Researcher: The target is a DUF4298 domain-containing protein from Eubacteriales: MINDPHLQEAILRIRKMEKCFDMLLTARKKPIDPVHEKTLLAALKKYYEGGLWLYDYELDEKGLLPKDLKRGVLSQDAVYDFLSEIK

The starting nanobody, numbered sequentially, is: QVQLVESGGGLVQAGASLRLSCAASGSIANYEVNSVGWYRQAPGKQRELVAAIFTNLDSINYADSVKGRFTISRDRAKNMVYLQMNSLKPEDTAVYYCNFLLKGSGRLYPSWGQGTQVTVSS

Predicted complex (target, then binder):
């Protein structure tokens, strides 16, 4: 996957999903509008279960992502554990 | 350390059925299996999810294009994952890959098979 034509798409997606995940983590301490939270959760589930999380995770494992990109959403089992807790 | 071997692909006519198998072997017992799934890649296209079982989420996810036609299943005792593909369409033509997402020592390890070709003629 060295010449992935979708690298810029992945970077933008990761930034979006990082914000989504951060907001969901914050919502555990400061409740937000339930409809908004449900929308964020659906987006995170779609990302994780729809195959794009795995694609982005493998880019990171290959060292293809910018080193300064914030990507706690890709860390090990963070999203899996989060989704397991709220299912 | 974990090897995945797909089988069951072939050339069939539209409307036919195929059953893909994925046999996992090696040191599987050293890992927790977070998910198992099938992905596919057609020539010139990006790899896409077909179906996956997310072990601790009570979740099975299917691509919209295969819902109602394809069924993923797993035999944990035999370390097998299956994809039953019914009502096949030319658009289903692709190399199909099995994936296990393994967890060990705080890390995730995607493991992939070699792929099996499915070709659906109209």

Modeller: All structures and binding effects here are computed, not measured.

Researcher: Does N34L/P110R disrupt the binder's association with the target?

Modeller: Yes, severely, by prediction. Originally, CDR1's Asn34 rests against target Tyr80, and CDR3's Pro110 against target Leu54, Tyr57 and Glu58. The mutant has no reliable pose, so neither substitution can be singled out.

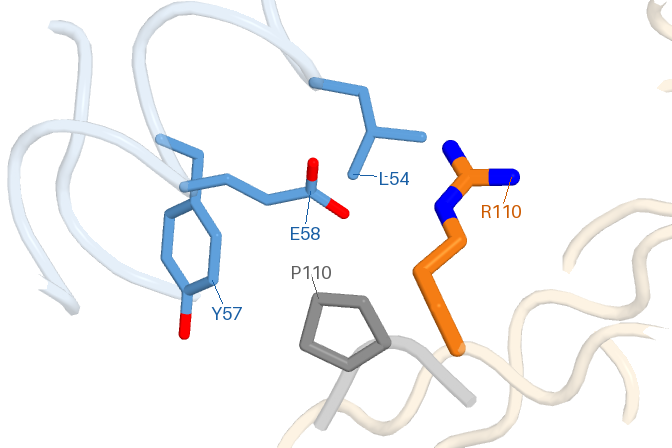
P110R beside target Leu54, Tyr57 and Glu58, with old side chains gray, new ones orange and target residues blue. Dashes in these pictures mark polar contacts in a single prediction; only those that persist from model to model count as bonds in the text.

Researcher: Is L57I/K103E/L108I a worse binder than the starting design?

Modeller: Yes, it is predicted to bind far worse. In CDR2, Ile57 loses leucine's contacts with target Tyr48, Tyr80 and Ser84. In CDR3, Glu103 gives up a salt bridge to target Asp77 and sits near Asp81, probably repelling it, while Ile108 loses target Trp53.

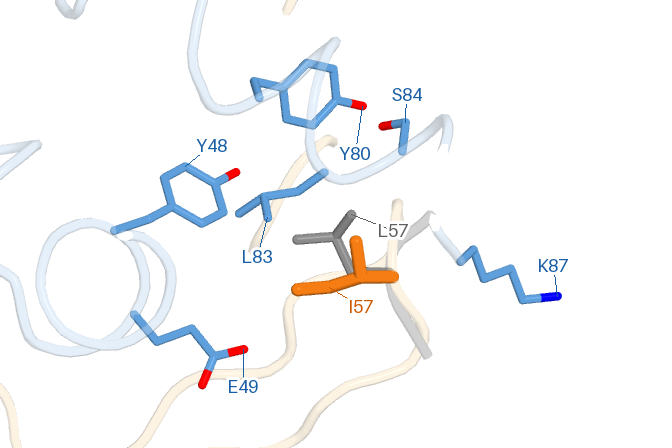
L57I with target Tyr48, Tyr80, Leu83 and Ser84.

Researcher: Does binding survive D58Y/K103P intact?

Modeller: No, predicted binding weakens greatly. Binder Asp58 and Lys103 normally pair with target Lys87 and Asp77. Both replacements are uncharged, which may matter, but their placement is uncertain.

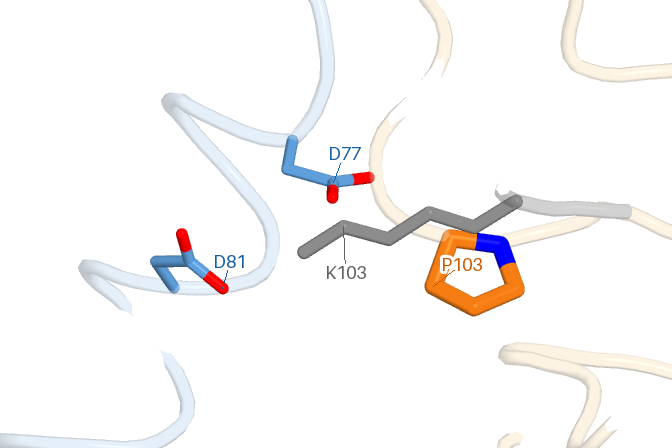
K103P with target Asp77 and Asp81.

Researcher: How does F54H/K103Y/G106F alter recognition of the target?

Modeller: Modelled recognition worsens sharply. CDR2's His54 keeps phenylalanine's contact with target Glu49 but loses Tyr48. Binder Tyr103 touches target Asp77 without a salt bridge, and Phe106, like the glycine, only grazes target Gln76.

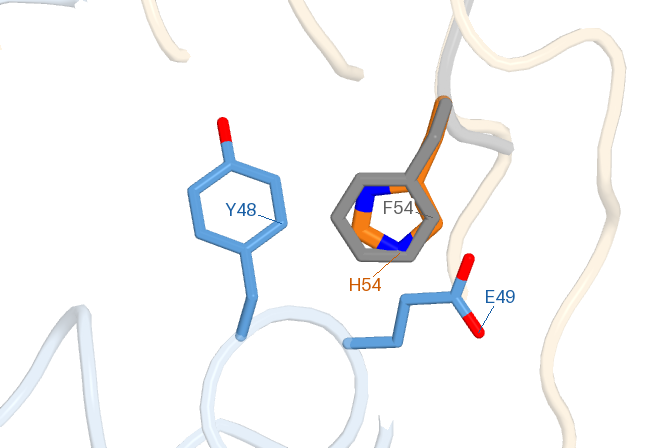
F54H with target Tyr48 and Glu49.

Researcher: Does T55S/N61Y disrupt association?

Modeller: Yes, the predicted loss is large, with no dependable pose. In CDR2, Thr55 only brushes target Tyr80, whereas Asn61 hydrogen-bonds to target Glu49's backbone. A bulky ring might not fit that small polar role.

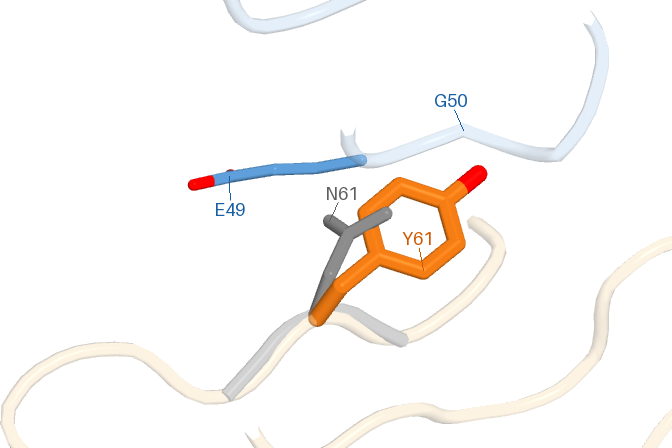
N61Y laid onto the earlier design's pose, near target Glu49 and Gly50.

Researcher: Does D58G/S59F bind worse than the starting design?

Modeller: Yes, much worse, in the prediction. It removes the CDR2 side chains that form a salt bridge with target Lys87 and a hydrogen bond with Glu49. Its new contacts cannot be established.

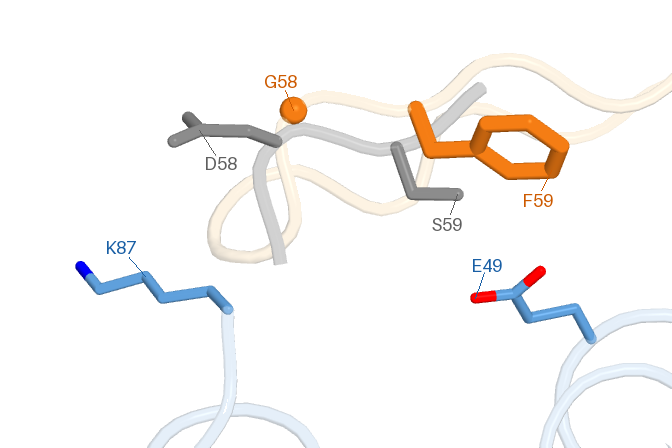
S59F and D58G with target Glu49 and Lys87.

Researcher: Is binding preserved with F54D/L57Y?

Modeller: No, computed binding falls steeply and the pose is unresolved. Binder Phe54 and Leu57 both lean on target Tyr48. Aspartate would replace a hydrophobic ring with negative charge near target Glu49, and tyrosine might crowd leucine's space.

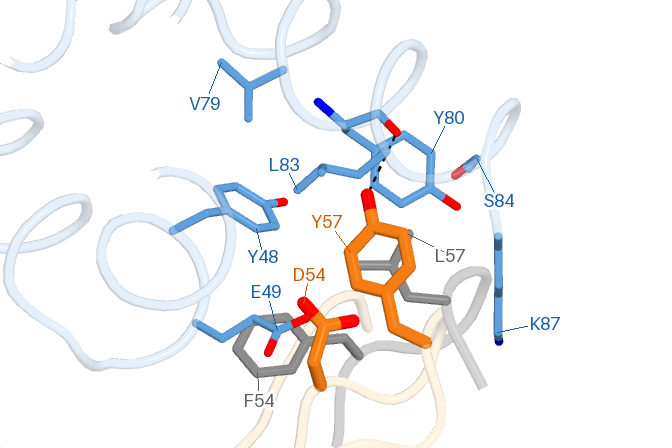
L57Y and F54D with target Tyr48, Glu49, Tyr80 and Leu83.

Researcher: What does F54W/S59G/L108F do to recognition?

Modeller: It is predicted to worsen. Binder Trp54 adds a hydrogen bond to target Glu49's backbone, and Phe108 extends leucine's contacts to target Tyr80. However, Gly59 loses serine's bond to Glu49, and binder Leu57 loses target Ser84. The added contacts apparently don't compensate.

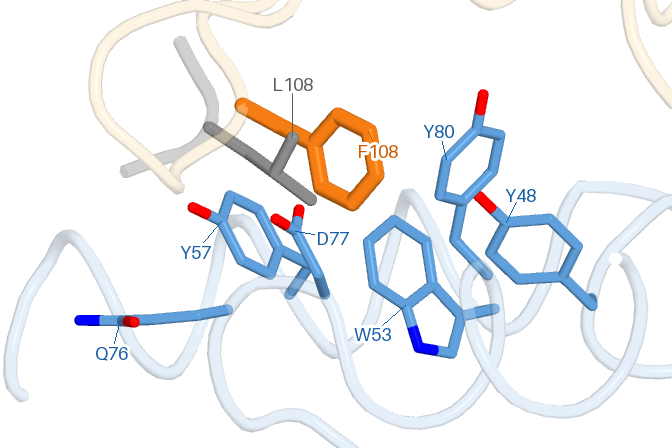
L108F with target Trp53, Tyr57, Gln76 and Tyr80.

Researcher: Does S59R/N61F interfere with association?

Modeller: Yes, heavily, according to the prediction. Binder Ser59 and Asn61 both hydrogen-bond to target Glu49. Arginine could in principle pair with that glutamate, but no credible pose emerges, perhaps because both replacements are bulky.

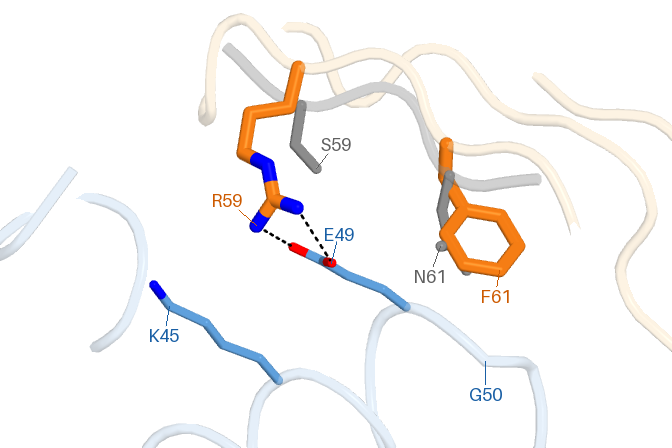
S59R and N61F with target Lys45, Glu49 and Gly50.

Researcher: Is N56F/L108R a weaker binder than the starting design?

Modeller: No, predicted binding is about the same. CDR2's Phe56 keeps packing and a backbone bond with target Tyr80, but loses asparagine's other hydrogen bonds. Arg108 abandons target Trp53, Tyr57 and Gln76. Elsewhere, binder Arg47 loses its salt bridge to target Glu58, Lys103 switches from target Asp77 to Asp81, and new backbone bonds form, possibly offsetting the losses. Neither substitution is kept.

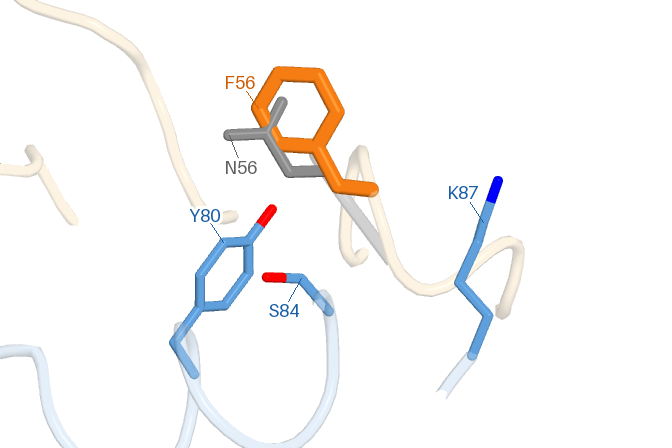
N56F with target Tyr80, Ser84 and Lys87.

Researcher: Does binding withstand L57R/N99S/P110V?

Modeller: No, it is expected to weaken greatly. Binder Arg57 gains a salt bridge to target Glu49, but approaches the positive Lys45 and leaves Tyr48 and Tyr80. In CDR3, Ser99 loses a faint touch on target Leu54, while Val110 retains only Leu54. Binder Asp58's salt bridge also disappears.

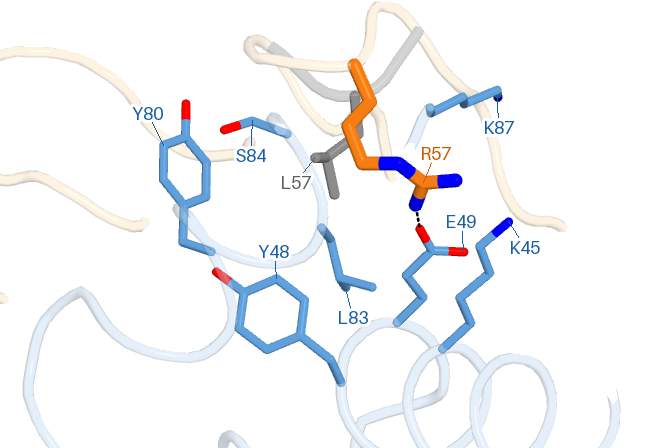
L57R with target Lys45, Tyr48, Glu49 and Tyr80.

Researcher: How does F54L/T55L/L57Y change recognition?

Modeller: Predicted recognition is far poorer, with no trustworthy pose. Reshaping both binder residues that cover target Tyr48 may spoil the fit, although enlarging Thr55 could contribute.

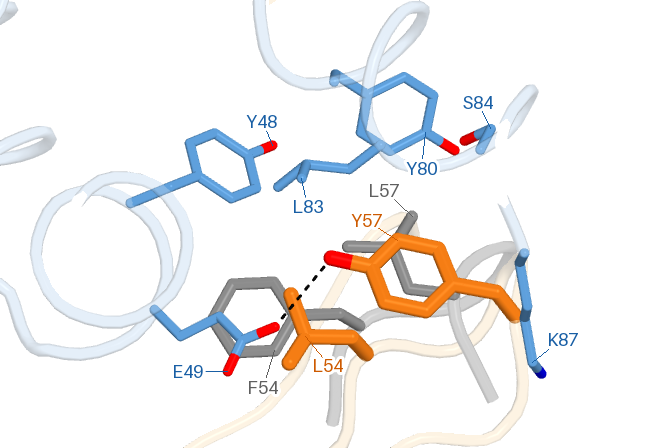
L57Y and F54L with target Tyr48, Glu49, Tyr80 and Leu83.

Researcher: Does D58Y/L101K/R107K disrupt association?

Modeller: Yes, strongly, as modelled. Binder Tyr58 loses the salt bridge to target Lys87, and CDR3's Lys107 loses arginine's to target Glu61 despite keeping its charge. Lys101 presses against target Trp53 and Gln76, putting charge where leucine skirted a hydrophobic surface.

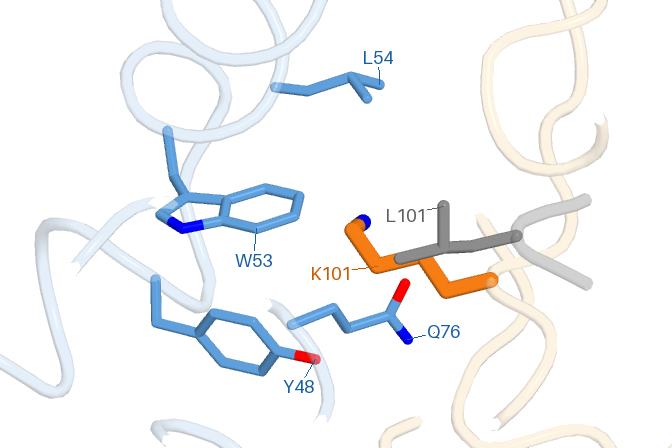
L101K with target Tyr48, Trp53, Leu54 and Gln76.

Researcher: Does N56Q/L57T/R107L bind less well than the starting design?

Modeller: Yes, predicted binding is worse. Binder Gln56 preserves most of asparagine's interactions. Thr57 exchanges leucine's broad packing for a hydrogen bond to target Glu49, and Leu107 trades the Glu61 salt bridge for contact with target Gln76. Either trade could be costly.

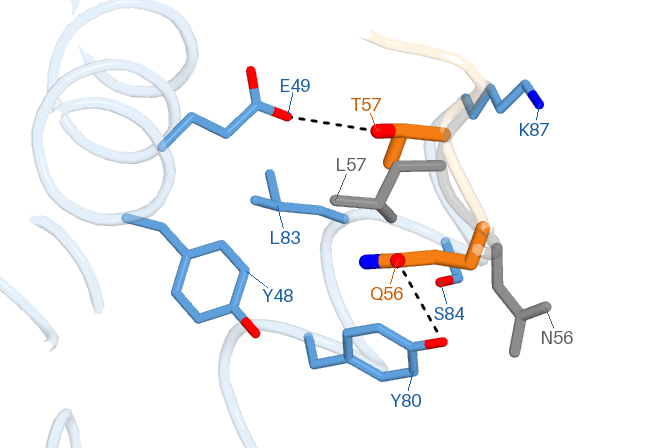
N56Q and L57T with target Tyr48, Glu49, Tyr80 and Lys87.

Researcher: Does binding come through N34R/T55L/S59A intact?

Modeller: No, it drops sharply in the prediction. Binder positions 34 and 55, both beside target Tyr80, grow larger, and Ala59 lacks the hydroxyl that bonds to target Glu49. Without a convincing pose, the cause stays open.

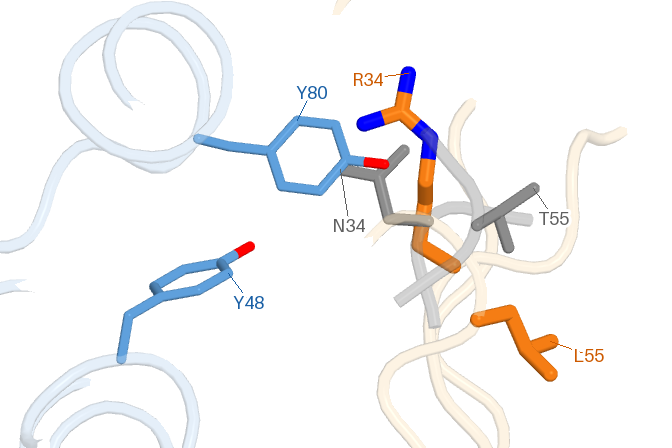
N34R and T55L with target Tyr48 and Tyr80.

Researcher: How does T55V/Y109R affect recognition?

Modeller: Predicted recognition improves, making this the best design so far. Binder Val55 grazes target Tyr80 just as threonine does, and CDR3 position 109 has no persistent target contact before or after. The contacts don't explain the gain.

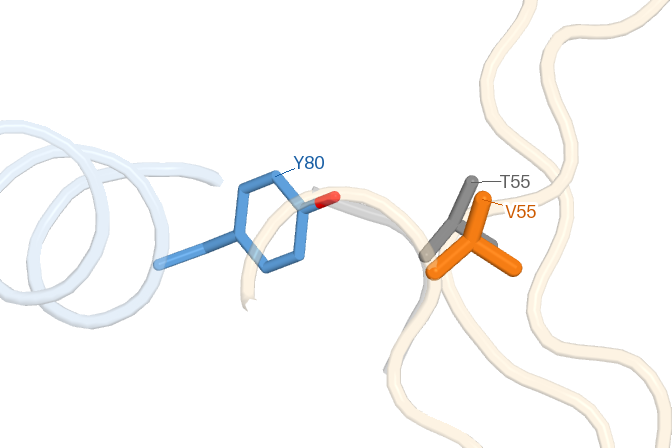
T55V with target Tyr80.

Researcher: Does adding N56G/S59T disrupt association?

Modeller: No, computed association is essentially unaffected, and the pair is not kept. Binder Thr59 retains the hydrogen bond to target Glu49, presumably because it also has a hydroxyl. Gly56 loses side-chain contacts with target Tyr80, but its backbone bonds to Tyr80 and Lys87.

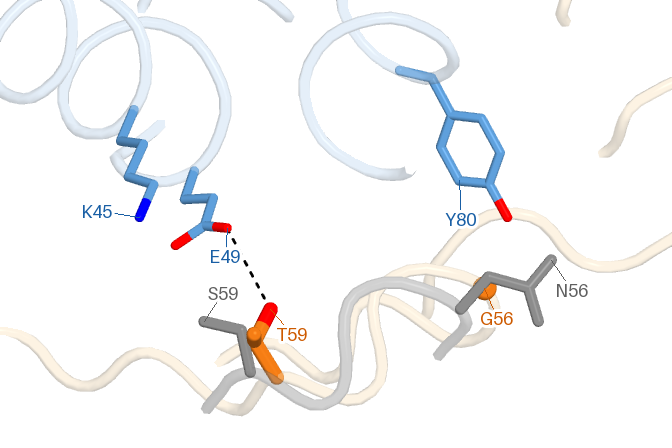
N56G and S59T with target Lys45, Glu49 and Tyr80.

Researcher: Is S59A/L101M worse than the best design so far?

Modeller: Yes, it is predicted to bind far worse, and its pose is uncertain. Binder Leu101 only lightly touches target Tyr48, Trp53 and Leu54, while Ser59 bonds to Glu49. Every mutant lacking a hydroxyl at 59 fares worse, suggesting it matters, though each has other substitutions.

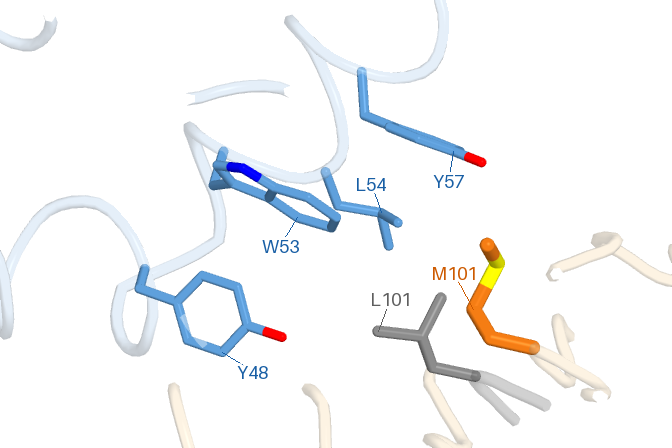
L101M with target Tyr48, Trp53, Leu54 and Tyr57.

Researcher: Does binding survive N34R/N56G/S105G in the best design so far?

Modeller: Yes, predicted binding improves greatly, and all three are kept. Binder Arg34 retains contact with target Tyr80, adding a salt bridge to Asp77 and a hydrogen bond to Gln76's backbone. Gly56 leaves Tyr80 and bonds to target Lys87 through its backbone, while CDR3 position 105 still has no lasting contact. Arginine's reach and charge plausibly help, but it isn't isolated, and its poor showing alongside T55L/S59A suggests context matters.

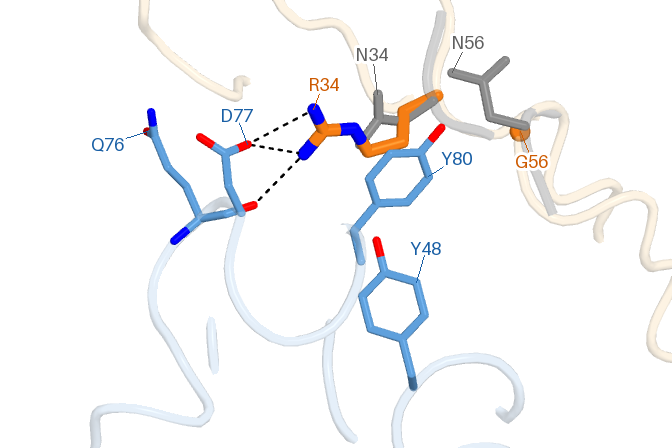
N34R and N56G with target Gln76, Asp77 and Tyr80.

Researcher: Which design is best overall?

Modeller: The one carrying N34R/T55V/N56G/S105G/Y109R, predicted with a confident interface to bind far better than the start: QVQLVESGGGLVQAGASLRLSCAASGSIANYEVRSVGWYRQAPGKQRELVAAIFVGLDSINYADSVKGRFTISRDRAKNMVYLQMNSLKPEDTAVYYCNFLLKGGGRLRPSWGQGTQVTVSS

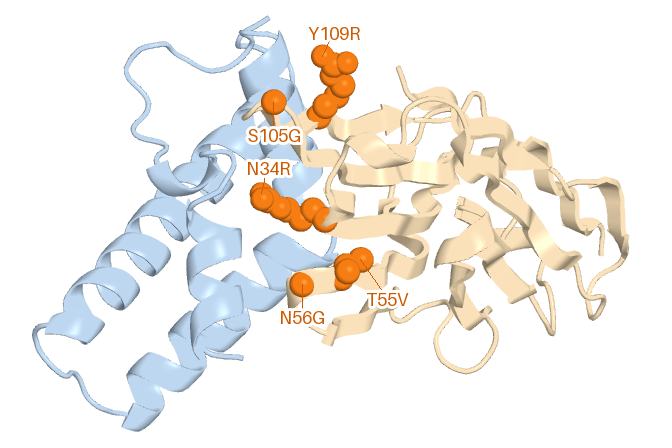
The final complex, target pale blue and binder pale orange, with changed side chains as orange spheres.

Researcher: What does this target want from a binder?

Modeller: The predictions favor hydrophobic packing on its helices: binder Phe54 and Leu57 around target Tyr48, Leu108 against Trp53 and Tyr57, and Pro110 with framework Tyr39 and Trp112 around Leu54. They favor complementary charges too: binder Arg34 and Lys103 for target Asp77, Arg47 for Glu58, and Asp58 for Lys87. Target Glu49 seems to prefer small hydrogen-bonding partners, serine or threonine at binder position 59 and asparagine at 61. Binder position 56 appears tolerant, and 108 can change in some contexts.

Because substitutions come in groups, individual preferences remain inferences. The predictions argue against replacing Leu57, removing the hydroxyl at 59, putting rings at 59 or 61, and placing negative charge beside the target's acidic residues.